# Nanobody mutants against a Clostridiaceae DUF1292 domain-containing protein

Target: MKDKIYSFRNENGDLLSYIVKEQLSVNSNDYIIMTPEKNKSKIEVYKYNYDEDNEALELVDDEKTIKMLKTISKVM

Starting nanobody: QVQLQESGGGLVQAGGSLRLSCAASGNILSTDTFGWYRQAPGKEREFVAAINSDGMTAYADSVKGRFTISRDNAKNTVYLQMNSLKPEDTAVYYCASLRKSYWGQGTQVTVSS

Structure prediction before any mutation:
Amino acid sequence: MKDKIYSFRNENGDLLSYIVKEQLSVNSNDYIIMTPEKNKSKIEVYKYNYDEDNEALELVDDEKTIKMLKTISKVM
Amino acid sequence: QVQLQESGGGLVQAGGSLRLSCAASGNILSTDTFGWYRQAPGKEREFVAAINSDGMTAYADSVKGRFTISRDNAKNTVYLQMNSLKPEDTAVYYCASLRKSYWGQGTQVTVSS
Repeated sequence: MKDKIYSFRNENGDLLSYIVKEQLSVNSNDYIIMTPEKNKSKIEVYKYNYDEDNEALELVDDEKTIKMLKTISKVM
Repeated sequence: QVQLQESGGGLVQAGGSLRLSCAASGNILSTDTFGWYRQAPGKEREFVAAINSDGMTAYADSVKGRFTISRDNAKNTVYLQMNSLKPEDTAVYYCASLRKSYWGQGTQVTVSS
């Protein structure tokens, strides 16, 4: 299976690459679960923000949403 | 011990609808998260939808907007309404009690083009 890669540049101009593991919707919000290419043991969860231009992903810290994702996700 | 029994599967043409039911034996709907998973031949089982005890719902990206999970606590039953069905939705659908890891035996859904 070929991995889907998501890449962006941070404020320092560094290219950060992530392997997309799952895409899920919770209560009408879209989430992407990714692992950094440089640290494949780390699992990160981002929320899509469709009201923003190139800044469409936000780090998720909502406890209820994280708990729900951990319950249903095969990678978390 | 909890038993989960799926029903409502069948053969349907693309664009059609089906409603799956998952009847639970025992009083666990109010305290657990229930999910629907599916498995097509030669593929790993994949997440479809879930509903927790607070009524939060979750969907895989591939079914968002087409499938709706719901629950009826009086009937101790979880439902999956499947609309705008596609051939790629063809699979055995399993109901699960996710925190306690109980699984049903599955119901076949076949969507013809």

All structures and binding changes here come from a computer model that judges predicted interfaces, and none is measured.

## CDR3 and the target helix

The first mutant is K100L, in the nanobody's CDR3 (numbering is sequential along each chain). K100 has no steady contact with the target. Here the mutation keeps predicted binding about level. L100 makes no lasting contact either, which probably explains why trading charge for a hydrophobic group matters so little. The starting design remains the reference.

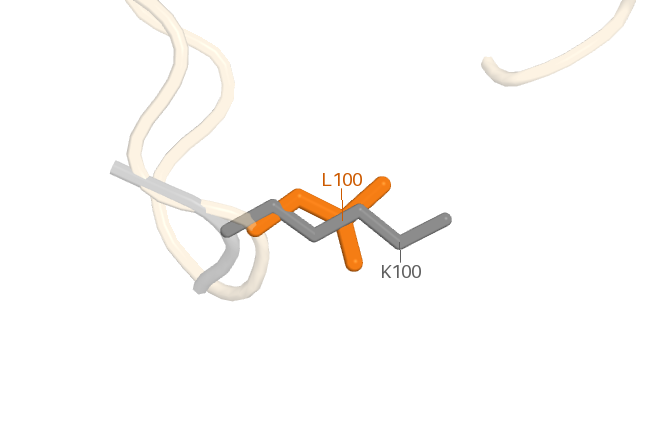
K100L, with no target residue close enough to draw; close-ups show the old side chain in gray, the new one in orange and target residues in blue. Only one of the repeated predictions is pictured each time, with dashes for its possible hydrogen bonds; the text goes by what most predictions agree on, which may be fewer bonds.

N52Y changes a CDR2 residue that rests against M68 in the target's helix. In terms of predicted binding, it is an improvement over the reference. Y52 keeps that contact, reaches the target's I72 and hydrogen-bonds to the M68 backbone. Nanobody A50 now meets I72 too, and Y37 meets the target's K74, though a few other contacts drop away. Tyrosine plausibly suits this spot because its ring covers hydrophobic side chains while its hydroxyl can find a polar partner. This mutant becomes the reference.

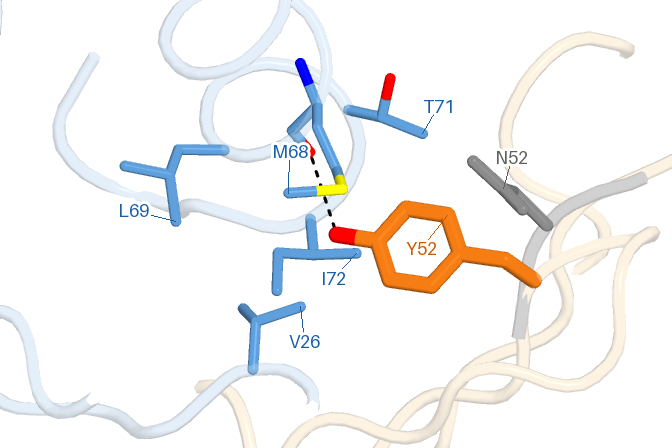
N52Y beside target V26, M68, L69, T71 and I72.

## CDR2 along the target strand

Y59L alters a residue whose backbone hydrogen-bonds to the backbone of S25 in a target strand. Applied to the reference, it strongly disfavors predicted binding. The model cannot place the nanobody with confidence, and the old backbone contact does not explain why this side chain matters so much.

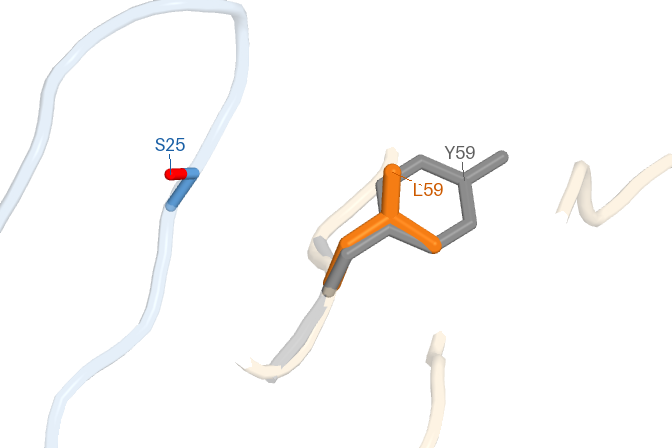
Y59L near target S25.

Y59V puts valine at the same position, paired with the target's S25. Here the mutation lowers predicted binding, though less than leucine does. V59 retains the backbone bond. Valine's preference for extended strands may make it the milder substitution, but the contacts do not show what is lost with tyrosine. Y59 stays in the reference.

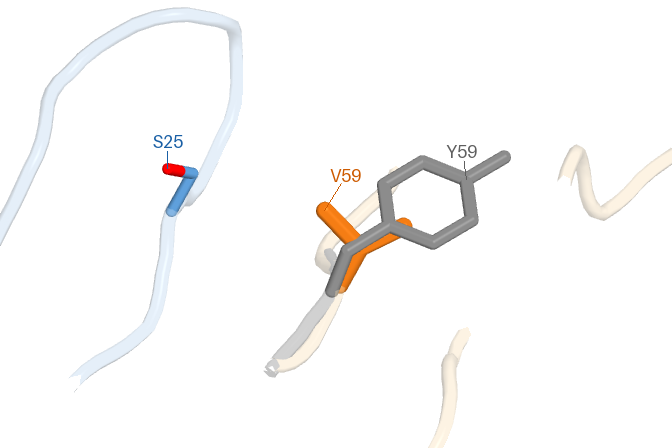
Y59V near target S25.

A50F/Y52L/Y59Q changes three CDR2 residues together. On the target, A50 touches I72, Y52 engages M68 and I72, and Y59 pairs with S25. In terms of computed binding, this is a large step backward, and no reliable pose emerges. Crowding by phenylalanine and loss of the Y52 hydroxyl are both plausible causes, but neither can be separated from Y59Q.

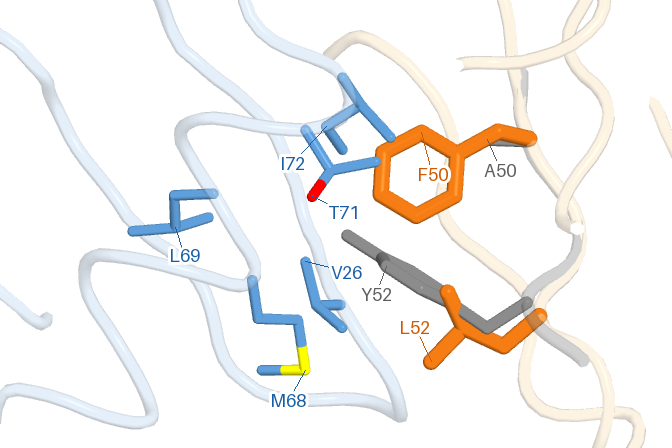
Y52L and A50F overlaid on the reference pose, with target V26, M68, L69, T71 and I72.

T57D adds a negative charge where the nanobody backbone pairs with that of the target's loop residue N27. Applied to the reference, it disfavors modelled binding. D57 keeps the pairing and Y52 picks up the target's T71, but A50 and Y52 both lose I72, and Y37 loses K74. Aspartate, a poor strand former, may unsettle CDR2 enough to loosen its hold on the helix. The mutation is dropped.

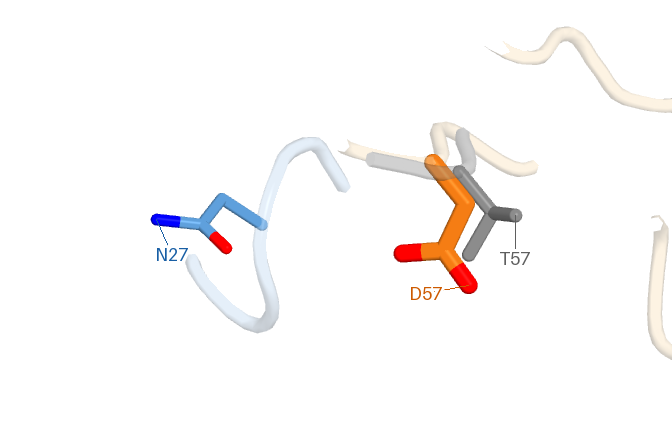
T57D next to target N27.

## The helix face and the N27 loop

T33F enlarges a CDR1 residue that lies against the target's T71. Here the mutation sharply lowers predicted binding. The complex has no dependable pose, so new contacts cannot be read. A phenyl ring may simply need more room than the helix leaves.

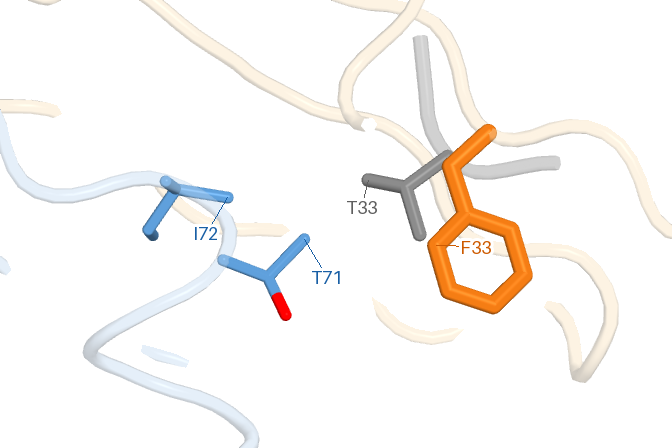
T33F overlaid on the reference pose, with target T71 and I72.

Y52I/Y59S/L98Y spans CDR2 and CDR3. Y52 holds the target's M68 and I72, Y59 pairs with its S25, and L98 leans on its T71 and I72. In terms of expected binding, the mutant falls far behind the reference. Its placement is uncertain, and with both helix and strand contacts altered, no single mutation can take the blame.

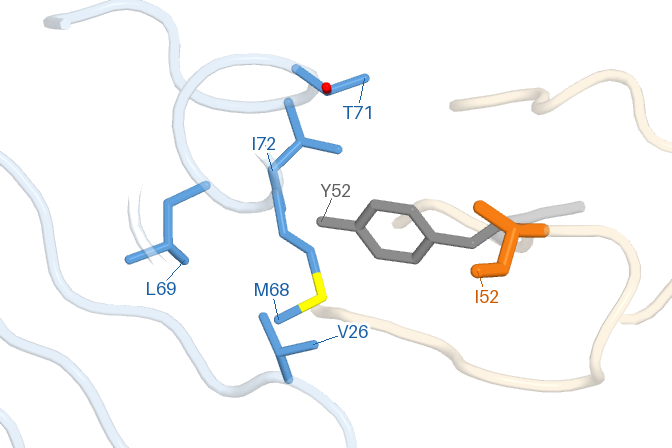
Y52I overlaid on the reference pose, with target V26, M68, L69, T71 and I72.

M56Q replaces a CDR2 methionine that touches the target's N27 and M68. Applied to the reference, it heavily disfavors predicted binding, and the model settles on no trustworthy arrangement. Glutamine is similar in length but ends in a polar amide, so hydrophobic character probably matters here more than reach. M56 stays.

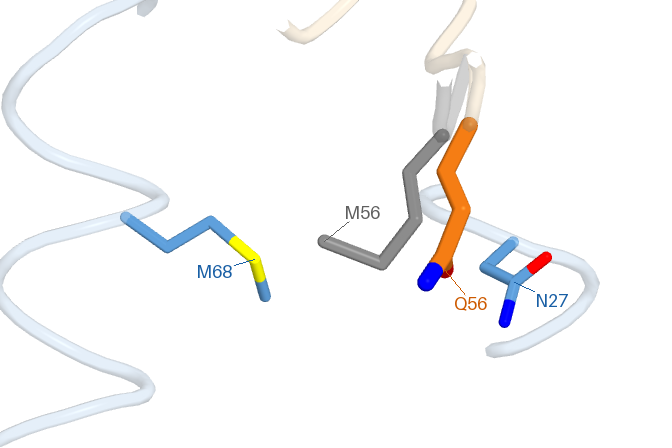
M56Q overlaid on the reference pose, with target N27 and M68.

T57K puts a positive charge at the position whose backbone pairs with the target's N27. Here the mutation raises predicted binding. K57 keeps the pairing and adds a further hydrogen bond from its backbone to N27, while the nanobody's K64 loses one to the target's S25. The lysine forms no salt bridge, so its benefit may be indirect. Better backbone geometry or long-range attraction to this mildly acidic target would each fit the order of lysine, then threonine, then aspartate. N52Y/T57K becomes the reference.

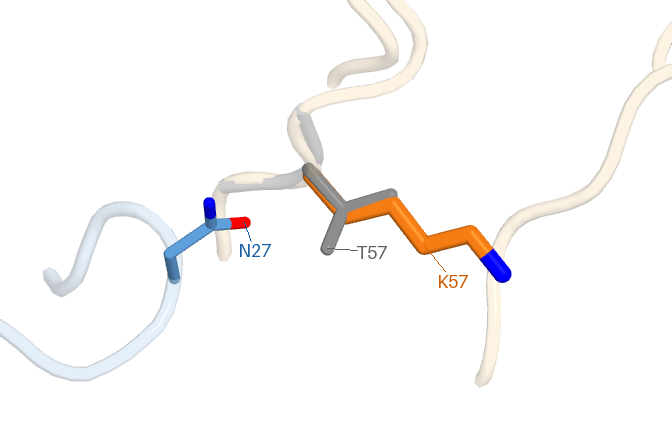
T57K next to target N27.

## CDR2 beside the target's M68

Y52N restores the starting asparagine, replacing the tyrosine that contacts the target's M68 and I72. In terms of predicted binding, it is a long step back from the reference. N52 still touches M68 but has neither the backbone hydrogen bond nor the I72 contact. Nanobody A50 also loses I72, and M56 shifts from M68 to the target's K64. This single reversal shows that the tyrosine still matters with K57 present, probably by seating its neighbors as well as through its own contacts.

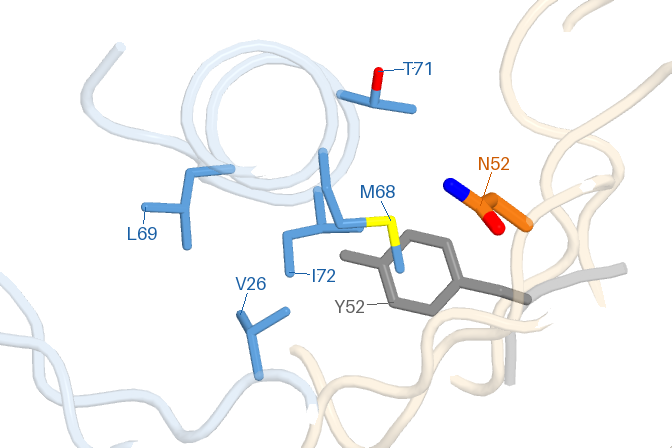
Y52N beside target V26, M68, L69, T71 and I72.

Y52D/K57T/S101G changes the same tyrosine, the lysine paired with the target's N27, and a CDR3 serine with no steady contact. Applied to the reference, the set greatly disfavors computed binding. D52 keeps only a touch on M68, T57 retains both bonds to N27, and G101 stays out of contact. Nanobody D54 gains a salt bridge to the target's K64, but A50 and L98 lose I72. The new charge pair apparently cannot make up for poorer helix coverage, although the individual mutations are not isolated here.

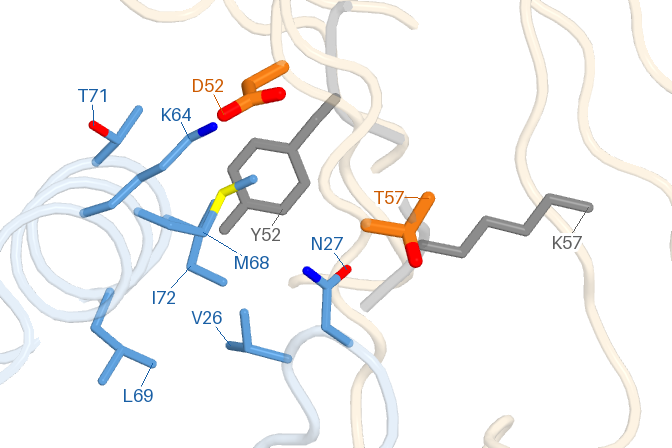
Y52D and K57T with target V26, N27, K64, M68, L69, T71 and I72.

## Around the target's S25 and V26

I51E/Y59V/R99N changes I51, which has no steady target contact, Y59, which pairs with the target's S25, and R99, which only grazes its T71. Here the combination raises predicted binding. Each new residue keeps the contact pattern of the old one. Elsewhere, Y52 gains T71 and the nanobody's K64 recovers its hydrogen bond to S25.

Y59V alone lowered predicted binding in an earlier reference, so its partners or the changed background may compensate. Removing arginine could ease repulsion, since R99 lies near the target's K67 in the starting design, but no mutant tests this alone. All three mutations join the reference.

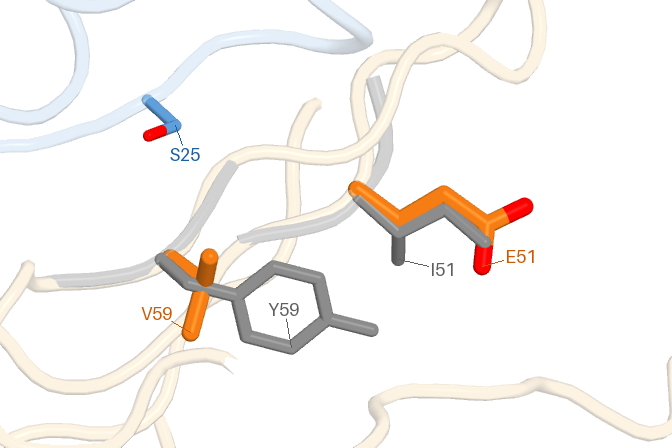
Y59V and I51E, with target S25.

A58Y puts an aromatic ring on a CDR2 position that sits against the target's V26. In terms of modelled binding, it is a major setback, with no convincing pose. Position 58 lies between two residues whose backbones pair with the target, so a bulky group could force the chains apart.

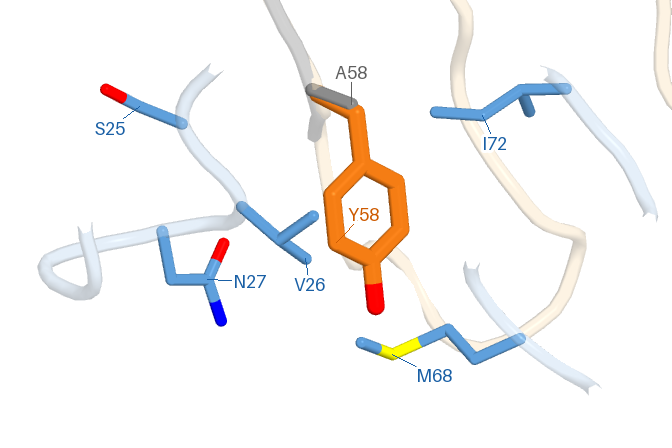
A58Y overlaid on the reference pose, with target S25, V26, N27, M68 and I72.

A58S adds only a hydroxyl to the alanine facing the target's V26. Applied to the reference, it strongly disfavors predicted binding, and the nanobody's position is again uncertain. Size alone is unlikely to explain both substitutions. The site seems to need a group that is nonpolar as well as small, and A58 stays.

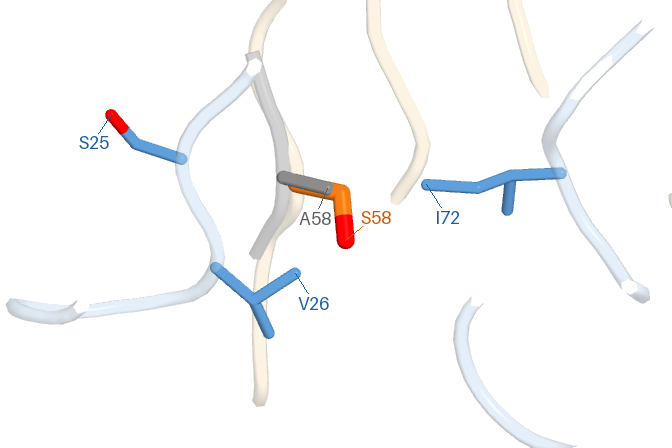
A58S overlaid on the reference pose, with target S25, V26 and I72.

## Around the target's T71 and I72

T33N/A50W/L98V changes a residue in each CDR. T33 touches the target's T71, while A50 and L98 touch its I72. Here the mutations sharply lower predicted binding. W50 contacts both T71 and I72, but N33 and V98 no longer hold the target, and the pose shifts. In the nanobody framework, E44 gains a salt bridge to the target's K74, while Y37 loses its hydrogen bond to the I72 backbone and F47 trades the target's L24 for V26. Tryptophan may wedge the surfaces out of register, though the other two mutations could contribute.

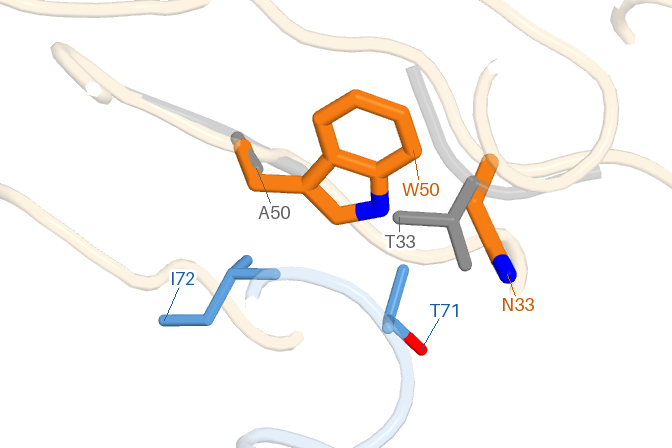
A50W and T33N with target T71 and I72, the old nanobody overlaid on the new pose.

Y52I/K57N/N99F replaces the tyrosine spanning the target's M68, T71 and I72, the lysine paired with its N27, and the asparagine that brushes T71. In terms of expected binding, the mutant lies far below the reference. I52 touches the target's V26, M68 and I72 but makes no hydrogen bond. N57 keeps both bonds to N27, and F99 settles against T71. Meanwhile, nanobody T33, A50 and M56 each lose a helix contact. New hydrophobic contacts seem not to replace the fit around tyrosine, though the three effects cannot be separated. The reference is unchanged.

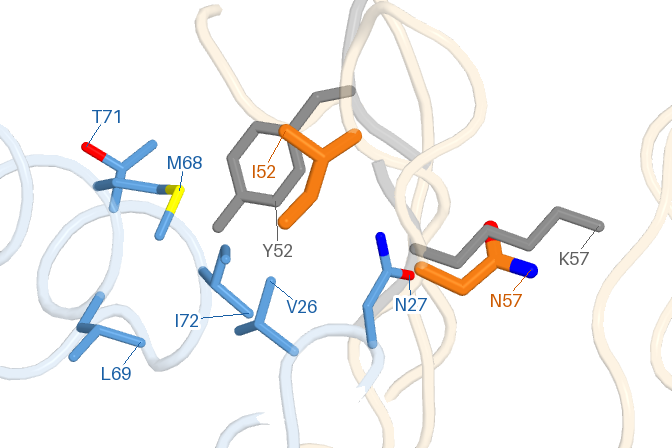
Y52I and K57N with target V26, N27, M68, L69, T71 and I72.

## The whole interface

The best design carries I51E/N52Y/T57K/Y59V/R99N. It is predicted to bind far better than the starting nanobody, and its interface is modelled with confidence.

Final nanobody: QVQLQESGGGLVQAGGSLRLSCAASGNILSTDTFGWYRQAPGKEREFVAAEYSDGMKAVADSVKGRFTISRDNAKNTVYLQMNSLKPEDTAVYYCASLNKSYWGQGTQVTVSS

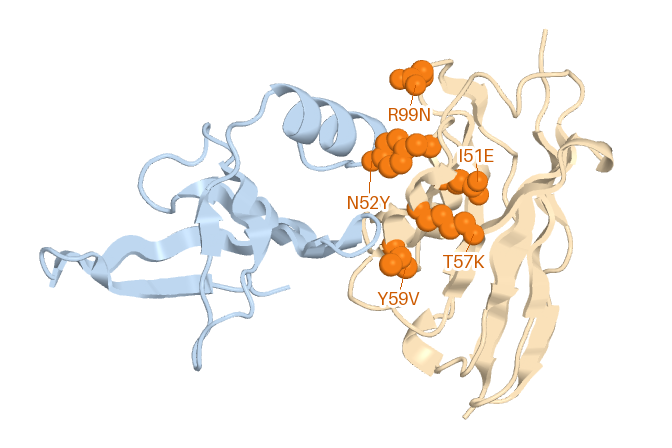
The final complex, with the target in pale blue, the nanobody in pale orange and side chains that differ from the start as orange spheres.

The predictions favor a binder that covers the target's helix at M68, T71 and I72 while pairing with its backbone at Q23, S25 and N27. At the helix, they favor tyrosine at nanobody position 52, which supplies both a broad surface and a hydrogen bond. Hydrophobic M56 and small, nonpolar A58 fit beside it, against the target's V26. Compact T33 and A50 and aliphatic L98 complete the helix contact, although the evidence for the last two comes only from combined mutants.

Along the paired backbone, lysine is favored at nanobody position 57. Position 59 carries tyrosine or, in the final combination, valine. The unmutated framework also contributes: Y37 and F47 meet the target's I72, D61 pairs with its Q23, and the nanobody's K64 forms a salt bridge with its D30.

The predictions argue against replacing the nanobody's Y52, adding aromatic bulk at 33 or 58, adding polarity at 56 or 58, and placing aspartate at 57 or leucine at 59. They favor preserving the close fit across helix and strand over gaining an isolated salt bridge or hydrophobic contact.